# Side-chain replacements in a minibinder against a DUF2007 domain-containing protein

The target is a DUF2007 domain-containing protein from Gemmatimonadetes.

Target sequence: MTRSEDMVRVFEAWDESEFLAARLALEADDIPFRVEGEFAPVSWGPTAAAKVLRVPASRHEEARQTLRDALEGGE

Starting binder sequence: SPEADAALQARIAAFILALVKLKTQSAKERVLKSWSRRQMRAGFPLAKIERWYFEQAEKLRDAGKLSDKDYEGSLRLFAIVFADLREEQRLSN

Structure prediction before any mutation:
Amino acid sequence: MTRSEDMVRVFEAWDESEFLAARLALEADDIPFRVEGEFAPVSWGPTAAAKVLRVPASRHEEARQTLRDALEGGE
Amino acid sequence: SPEADAALQARIAAFILALVKLKTQSAKERVLKSWSRRQMRAGFPLAKIERWYFEQAEKLRDAGKLSDKDYEGSLRLFAIVFADLREEQRLSN
Repeated sequence: MTRSEDMVRVFEAWDESEFLAARLALEADDIPFRVEGEFAPVSWGPTAAAKVLRVPASRHEEARQTLRDALEGGE
Repeated sequence: SPEADAALQARIAAFILALVKLKTQSAKERVLKSWSRRQMRAGFPLAKIERWYFEQAEKLRDAGKLSDKDYEGSLRLFAIVFADLREEQRLSN
């Protein structure tokens, strides 16, 4: 029985559009990911927490490159 | 269905704002193509998807949520991508 692969953080953002862009870039490259918030929802509202993306550890460097190219501009 | 159509139209507005955050034209084209192909596989006609992108971008600009520069860039992006997708569809027939 193979061990479950660890999911590691690769990205976080407070801006909803930037977070969606990161998700879409990973999806376009077929990189599996999970979405989680760094904080539980609090009485201040749903925008009070950063959103976090995690990817399988084996795909971590690939995911970092995808996001760097898409969001930081390789120009 | 009308409900599915309305849901996708609402998601397209968020999607346009996300596309603006991508730093390269290559990333924008790849992401938009990938998502549009998924929606086509889900049964939405390409012509409707394309129309909704142009309509939602205009609405975002009119609401002040998309600058004139980003609006013009989005229109060029949509024209390139949807021309490519139309050609792909033609060749698969």

All structures and binding outcomes described here are computational estimates, and none has been measured.

Round 1. The binder is altered by S34E, in helix 2, and its predicted grip on the target loosens. Serine rests against target A28, whereas glutamate only grazes it. The new negative charge may be unwelcome so near target E27. The starting sequence remains the working design.

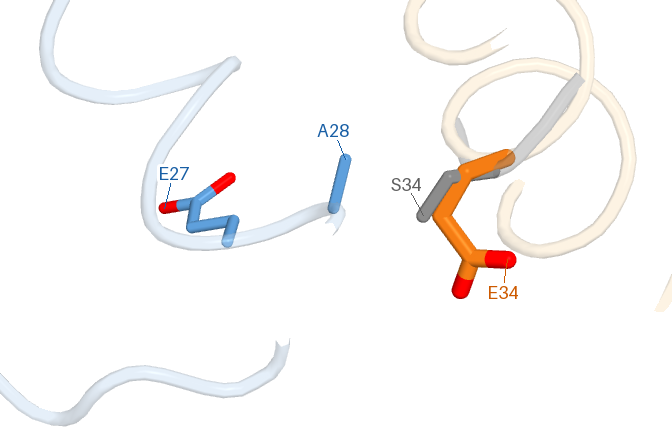
S34E near target E27 and A28, with the old side chain in gray, the new one in orange and target residues in blue. These views use one predicted model apiece and draw its polar contacts as dashes; some don't hold up in repeat predictions, and the text doesn't count them.

Round 2. V31L, in helix 2, is likely a major setback. Valine makes a hydrophobic contact with target L24, but the leucine variant cannot be placed reliably on the target. The longer side chain may not fit, although there are no dependable contacts to confirm this. V31 stays.

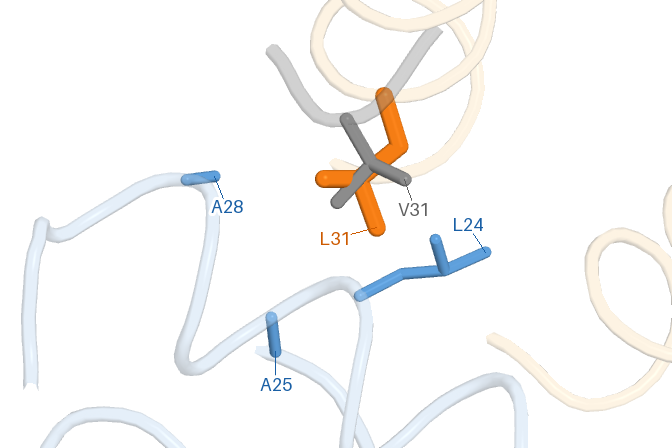
V31L beside target L24, A25 and A28.

Round 3. Variant A18V, in helix 1, has far lower predicted affinity than the working design. The alanine methyl group nestles against target L20 and A21, and with valine no trustworthy binding arrangement emerges. The site plausibly lacks room for a branched side chain, and alanine is retained.

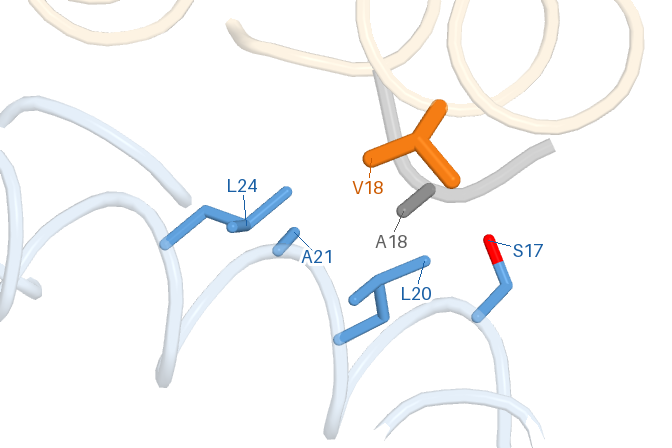
A18V with target S17, L20, A21 and L24.

Round 4. The computed effect of L22I on binding is favorable. In the loop between helices 1 and 2, both isomers lie against target A21 and A70, while a contact with target G73 passes from binder K23 to T24. Branching closer to the backbone may seat the loop better, though the contacts alone do not establish this. L22I joins the working design.

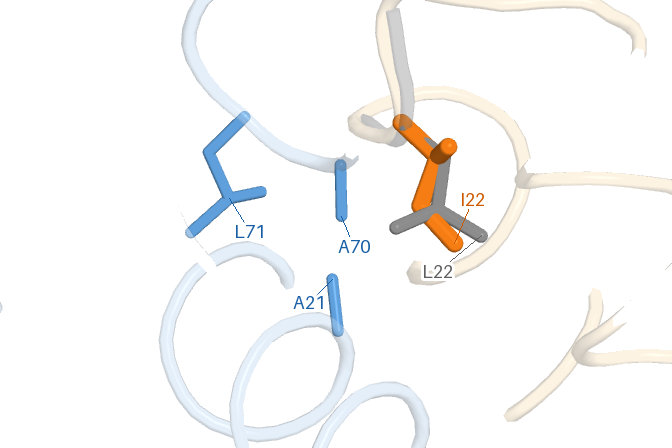
L22I among target A21, A70 and L71.

Round 5. With A27M installed in helix 2, the design is expected to be an equivalent binder. Methionine keeps the contact with target A70 and also reaches target A25. However, binder V31 loses A25 and binder W35 loses target L24, so gains and losses may cancel. The replacement is not carried forward.

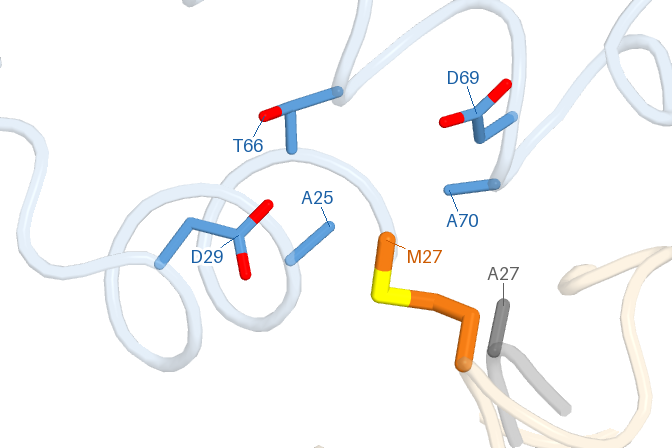
A27M with target A25, D29, T66, D69 and A70.

Round 6. Against the target, the S34L variant is predicted to perform worse than the working design. Leucine touches target E27 as well as A28, but binder T24, V31 and W35 separate from target G73, A25 and L24, respectively. A branched hydrophobic group may sit awkwardly beside the acidic E27. Serine stays.

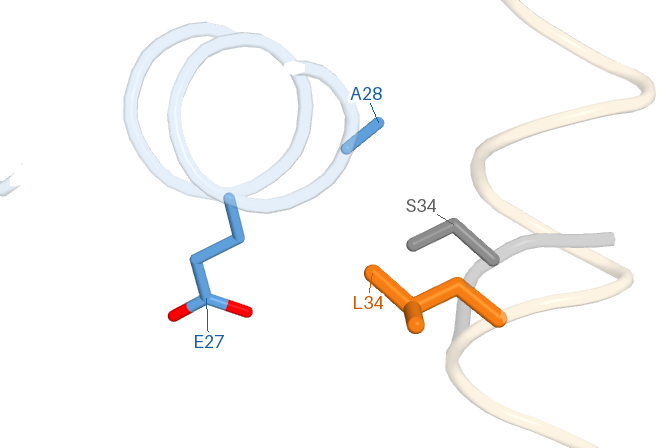
S34L next to target E27 and A28.

Round 7. The binder's loop is altered by K23I, and its modelled hold weakens. The backbone hydrogen bond to target A70 survives, as do contacts with target L71 and E72, but binder T24 loses target G73 and binder W35 loses target L24. Lysine's positive charge may suit the neighborhood of E72 better than a nonpolar group does. K23 is kept.

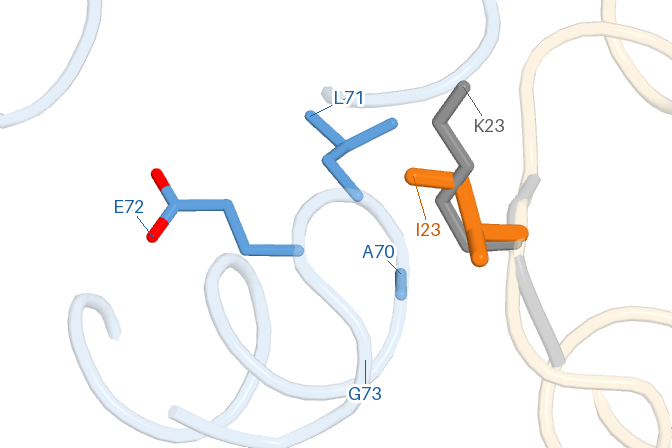
K23I alongside target A70, L71, E72 and G73.

Round 8. A18M is likely a severe setback and is not adopted. Where alanine fits against target L20 and A21, methionine yields no credible model of the complex. A flexible side chain thus fares poorly just as a branched one does, suggesting that size is the constraint.

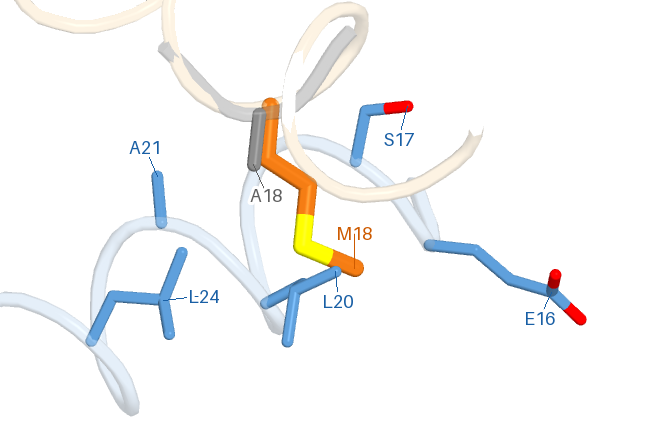
A18M laid onto the earlier design's pose, with target E16, S17, L20, A21 and L24.

Round 9. Variant S34M roughly matches the working design in predicted affinity and is set aside. Like leucine, methionine adds target E27 to the A28 contact, with the same losses at binder T24, V31 and W35. Those losses therefore cannot by themselves explain the leucine result. The unbranched methionine may simply adapt more easily to this surface.

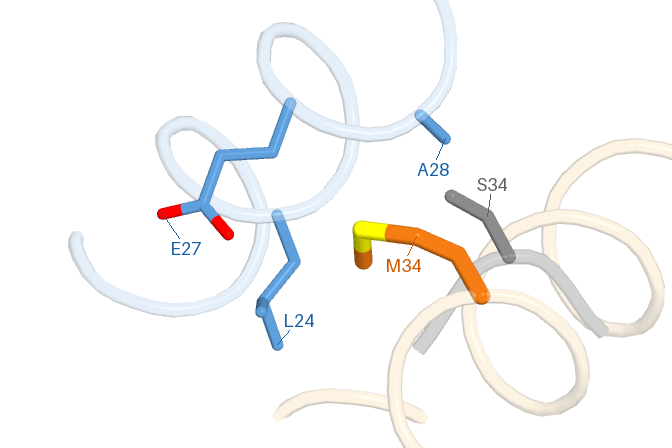
S34M near target L24, E27 and A28.

Round 10. The modelled effect of L17M, in helix 1, is neutral. Leucine and methionine each just brush target S17, so exchanging one hydrophobic group for another probably changes little at the interface. The working design keeps leucine.

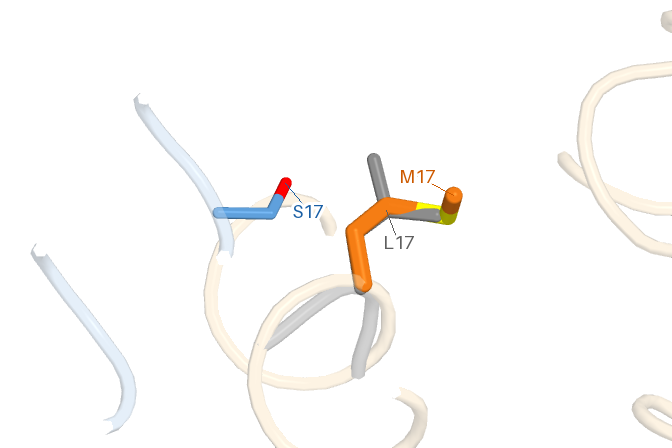
L17M beside target S17.

Round 11. With K23M installed, the design is expected to be an inferior binder. Residue 23 leaves target A70, L71 and E72 for target A21 and L24, and binder T24 takes over the backbone hydrogen bond to A70. Binder I22 moves onto target S17 and E18, while binder K21 loses both, along with its salt bridge to target D15. Methionine may be drawn toward the hydrophobic patch, shifting the loop by one residue. Lysine stays.

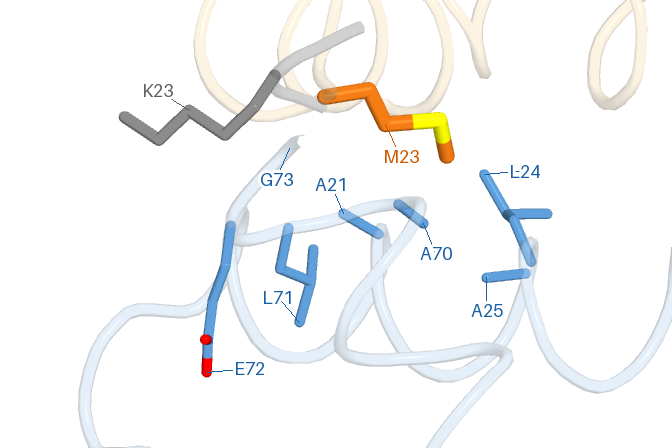
K23M with target A21, L24, A25, A70, L71, E72 and G73.

Round 12. The A27S variant is computed to perform on par with the working design. Serine sits against target A70 just as alanine does. Together with A27M, this suggests a position tolerant of both added length and mild polarity. Alanine is retained.

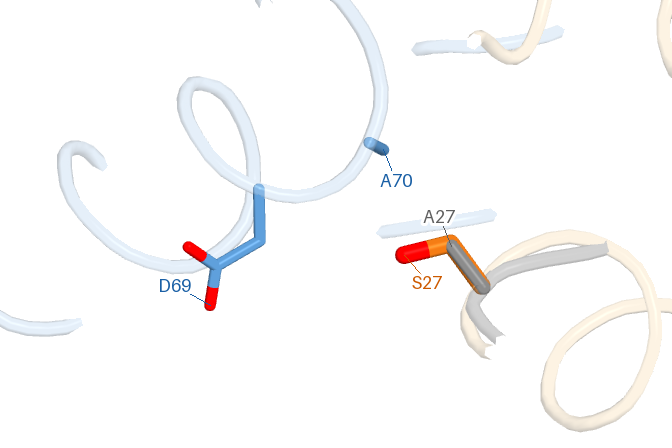
A27S next to target D69 and A70.

Round 13. Helix 2 is altered by R38Q, leaving the binder's predicted grip about as it was. Both arginine and glutamine make only glancing contact with target E27, so the positive charge appears to contribute little here. The replacement is not kept.

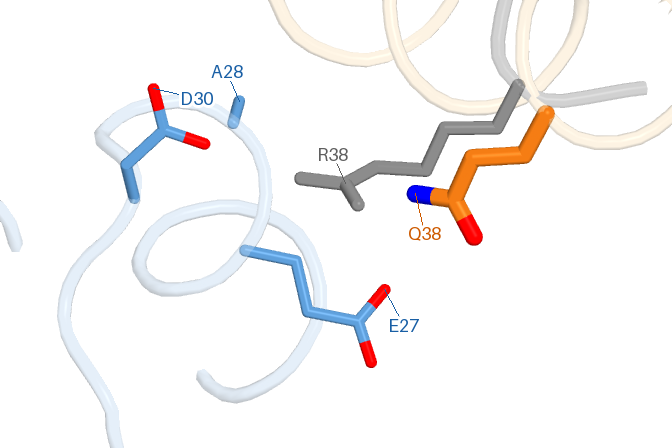
R38Q near target E27, A28 and D30.

Round 14. A14N, in helix 1, is likely a wash. Neither alanine nor asparagine does more than skim target L20, and the larger, polar group presumably finds room at the rim of the interface. The working design is unchanged.

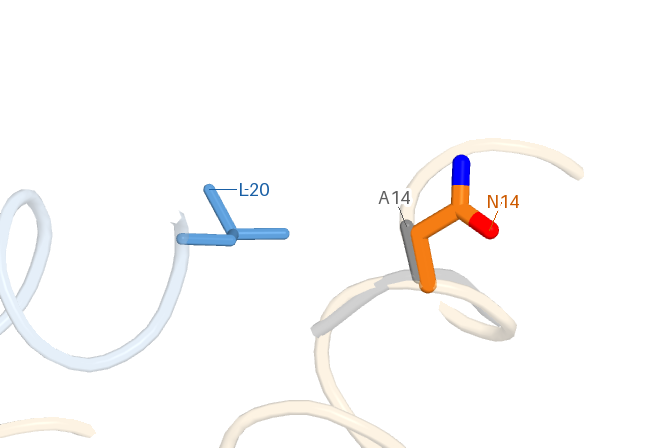
A14N beside target L20.

Round 15. Variant K21T, at the end of helix 1, has lower computed affinity than the working design. Threonine still meets target S17 and E18, but it is short and uncharged and cannot reproduce lysine's salt bridge to target D15. That loss is the probable cause, and lysine is retained.

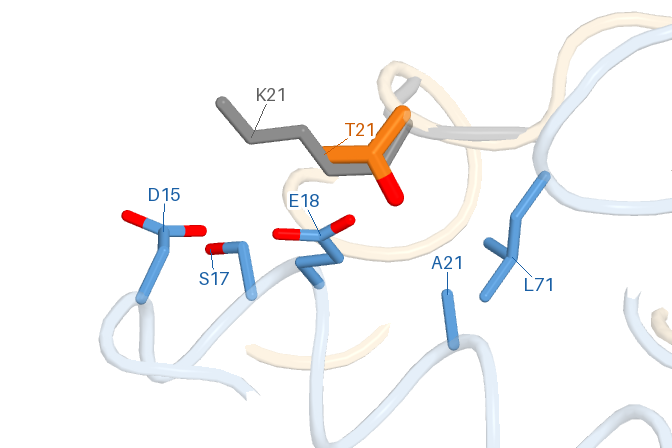
K21T with target D15, S17, E18, A21 and L71.

Round 16. The predicted effect of K21N on binding is strongly detrimental. Asparagine gives up both the salt bridge to target D15 and the contact with target S17, keeping only E18. The additional loss may explain why the penalty exceeds that of threonine. K21 again stays.

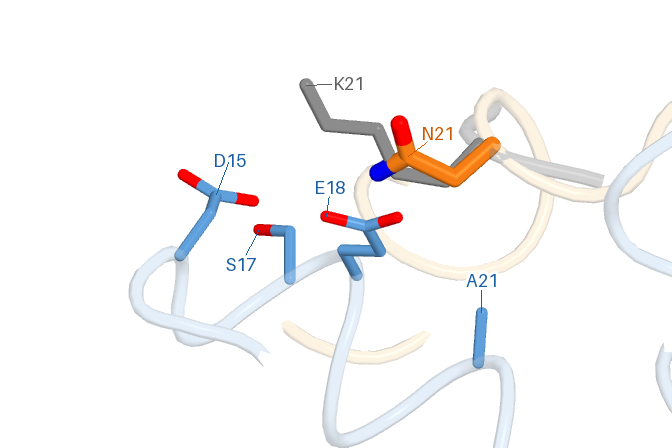
K21N with target D15, S17, E18 and A21.

Round 17. With F15V installed in helix 1, the design is expected to be a superior binder. Phenylalanine spans target L20 and L24, whereas valine touches only L24, and binder W35 loses its own contact with L24. The contacts do not explain the gain, though removing the bulky ring may let the helix settle more comfortably. F15V enters the working design.

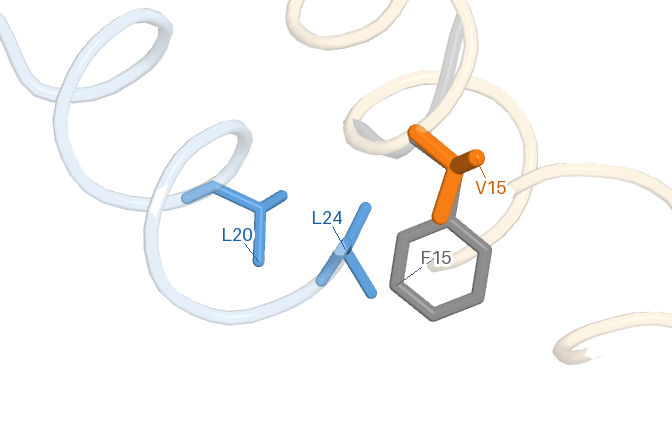
F15V against target L20 and L24.

Round 18. The A18V variant, now made alongside V15 and I22, is predicted to perform far worse than the working design. Valine adds target L24 to alanine's contacts with L20 and A21, while binder A27 gains target D69 and binder W35 regains L24. However, binder V15 loses L24, and binder K21 loses target E18 and the salt bridge to D15. The extra bulk seems to lever helix 1 out of position, and alanine is kept.

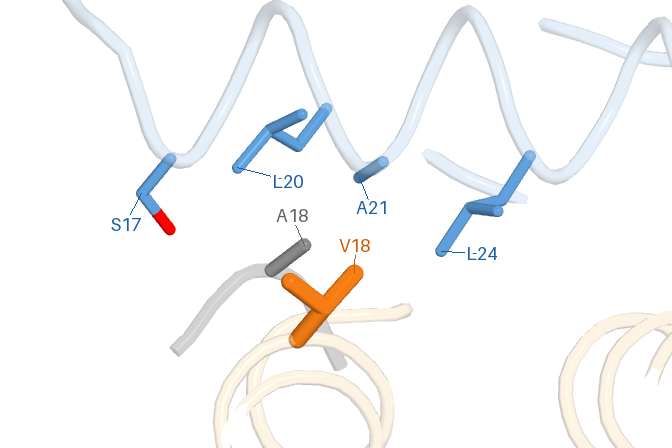
A18V amid target S17, L20, A21 and L24.

The best design overall comes from round 17. It carries F15V and L22I, has a confidently modelled interface and is predicted to bind far better than the start.

Final binder sequence: SPEADAALQARIAAVILALVKIKTQSAKERVLKSWSRRQMRAGFPLAKIERWYFEQAEKLRDAGKLSDKDYEGSLRLFAIVFADLREEQRLSN

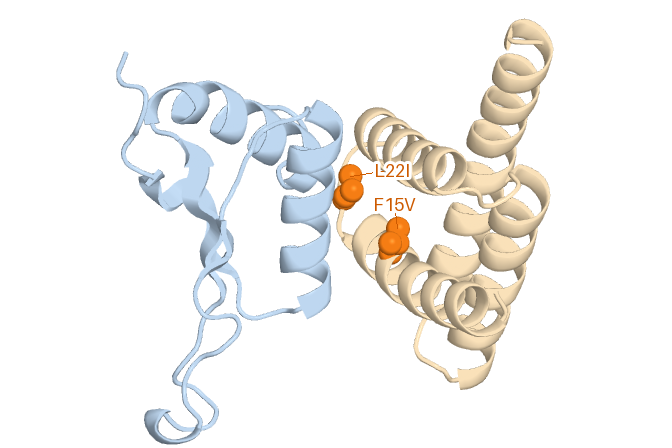
The whole final complex, with the target in pale blue, the binder in pale orange and the side chains changed by F15V and L22I as orange spheres.

The predictions favor a binder that covers the target's hydrophobic patch of L20, A21, L24, A25 and A70 with compact nonpolar side chains: valine at 15, alanine at 18, isoleucine at 22 and valine at 31. Around that patch, they favor lysine at binder position 21 for its salt bridge to target D15, and lysine at 23, which lies beside target L71 and E72 while its backbone bonds to A70. The final model also shows a hydrogen bond from binder T24 to the backbone of target D69 and a salt bridge from binder R30 to target D29, though neither position is varied. Binder R38 pairs with target E27 in that model, yet glutamine is tolerated there in an earlier design, as are the replacements tried at 14, 17 and 27. Position 34 does about equally well with serine or methionine.

The changes to avoid, according to the predictions, are added bulk at binder positions 18 and 31, short uncharged residues at 21, hydrophobic residues at 23, and glutamate or leucine at 34. This target appears to reward a close fit flanked by well-placed positive charges more than larger side chains that reach additional residues.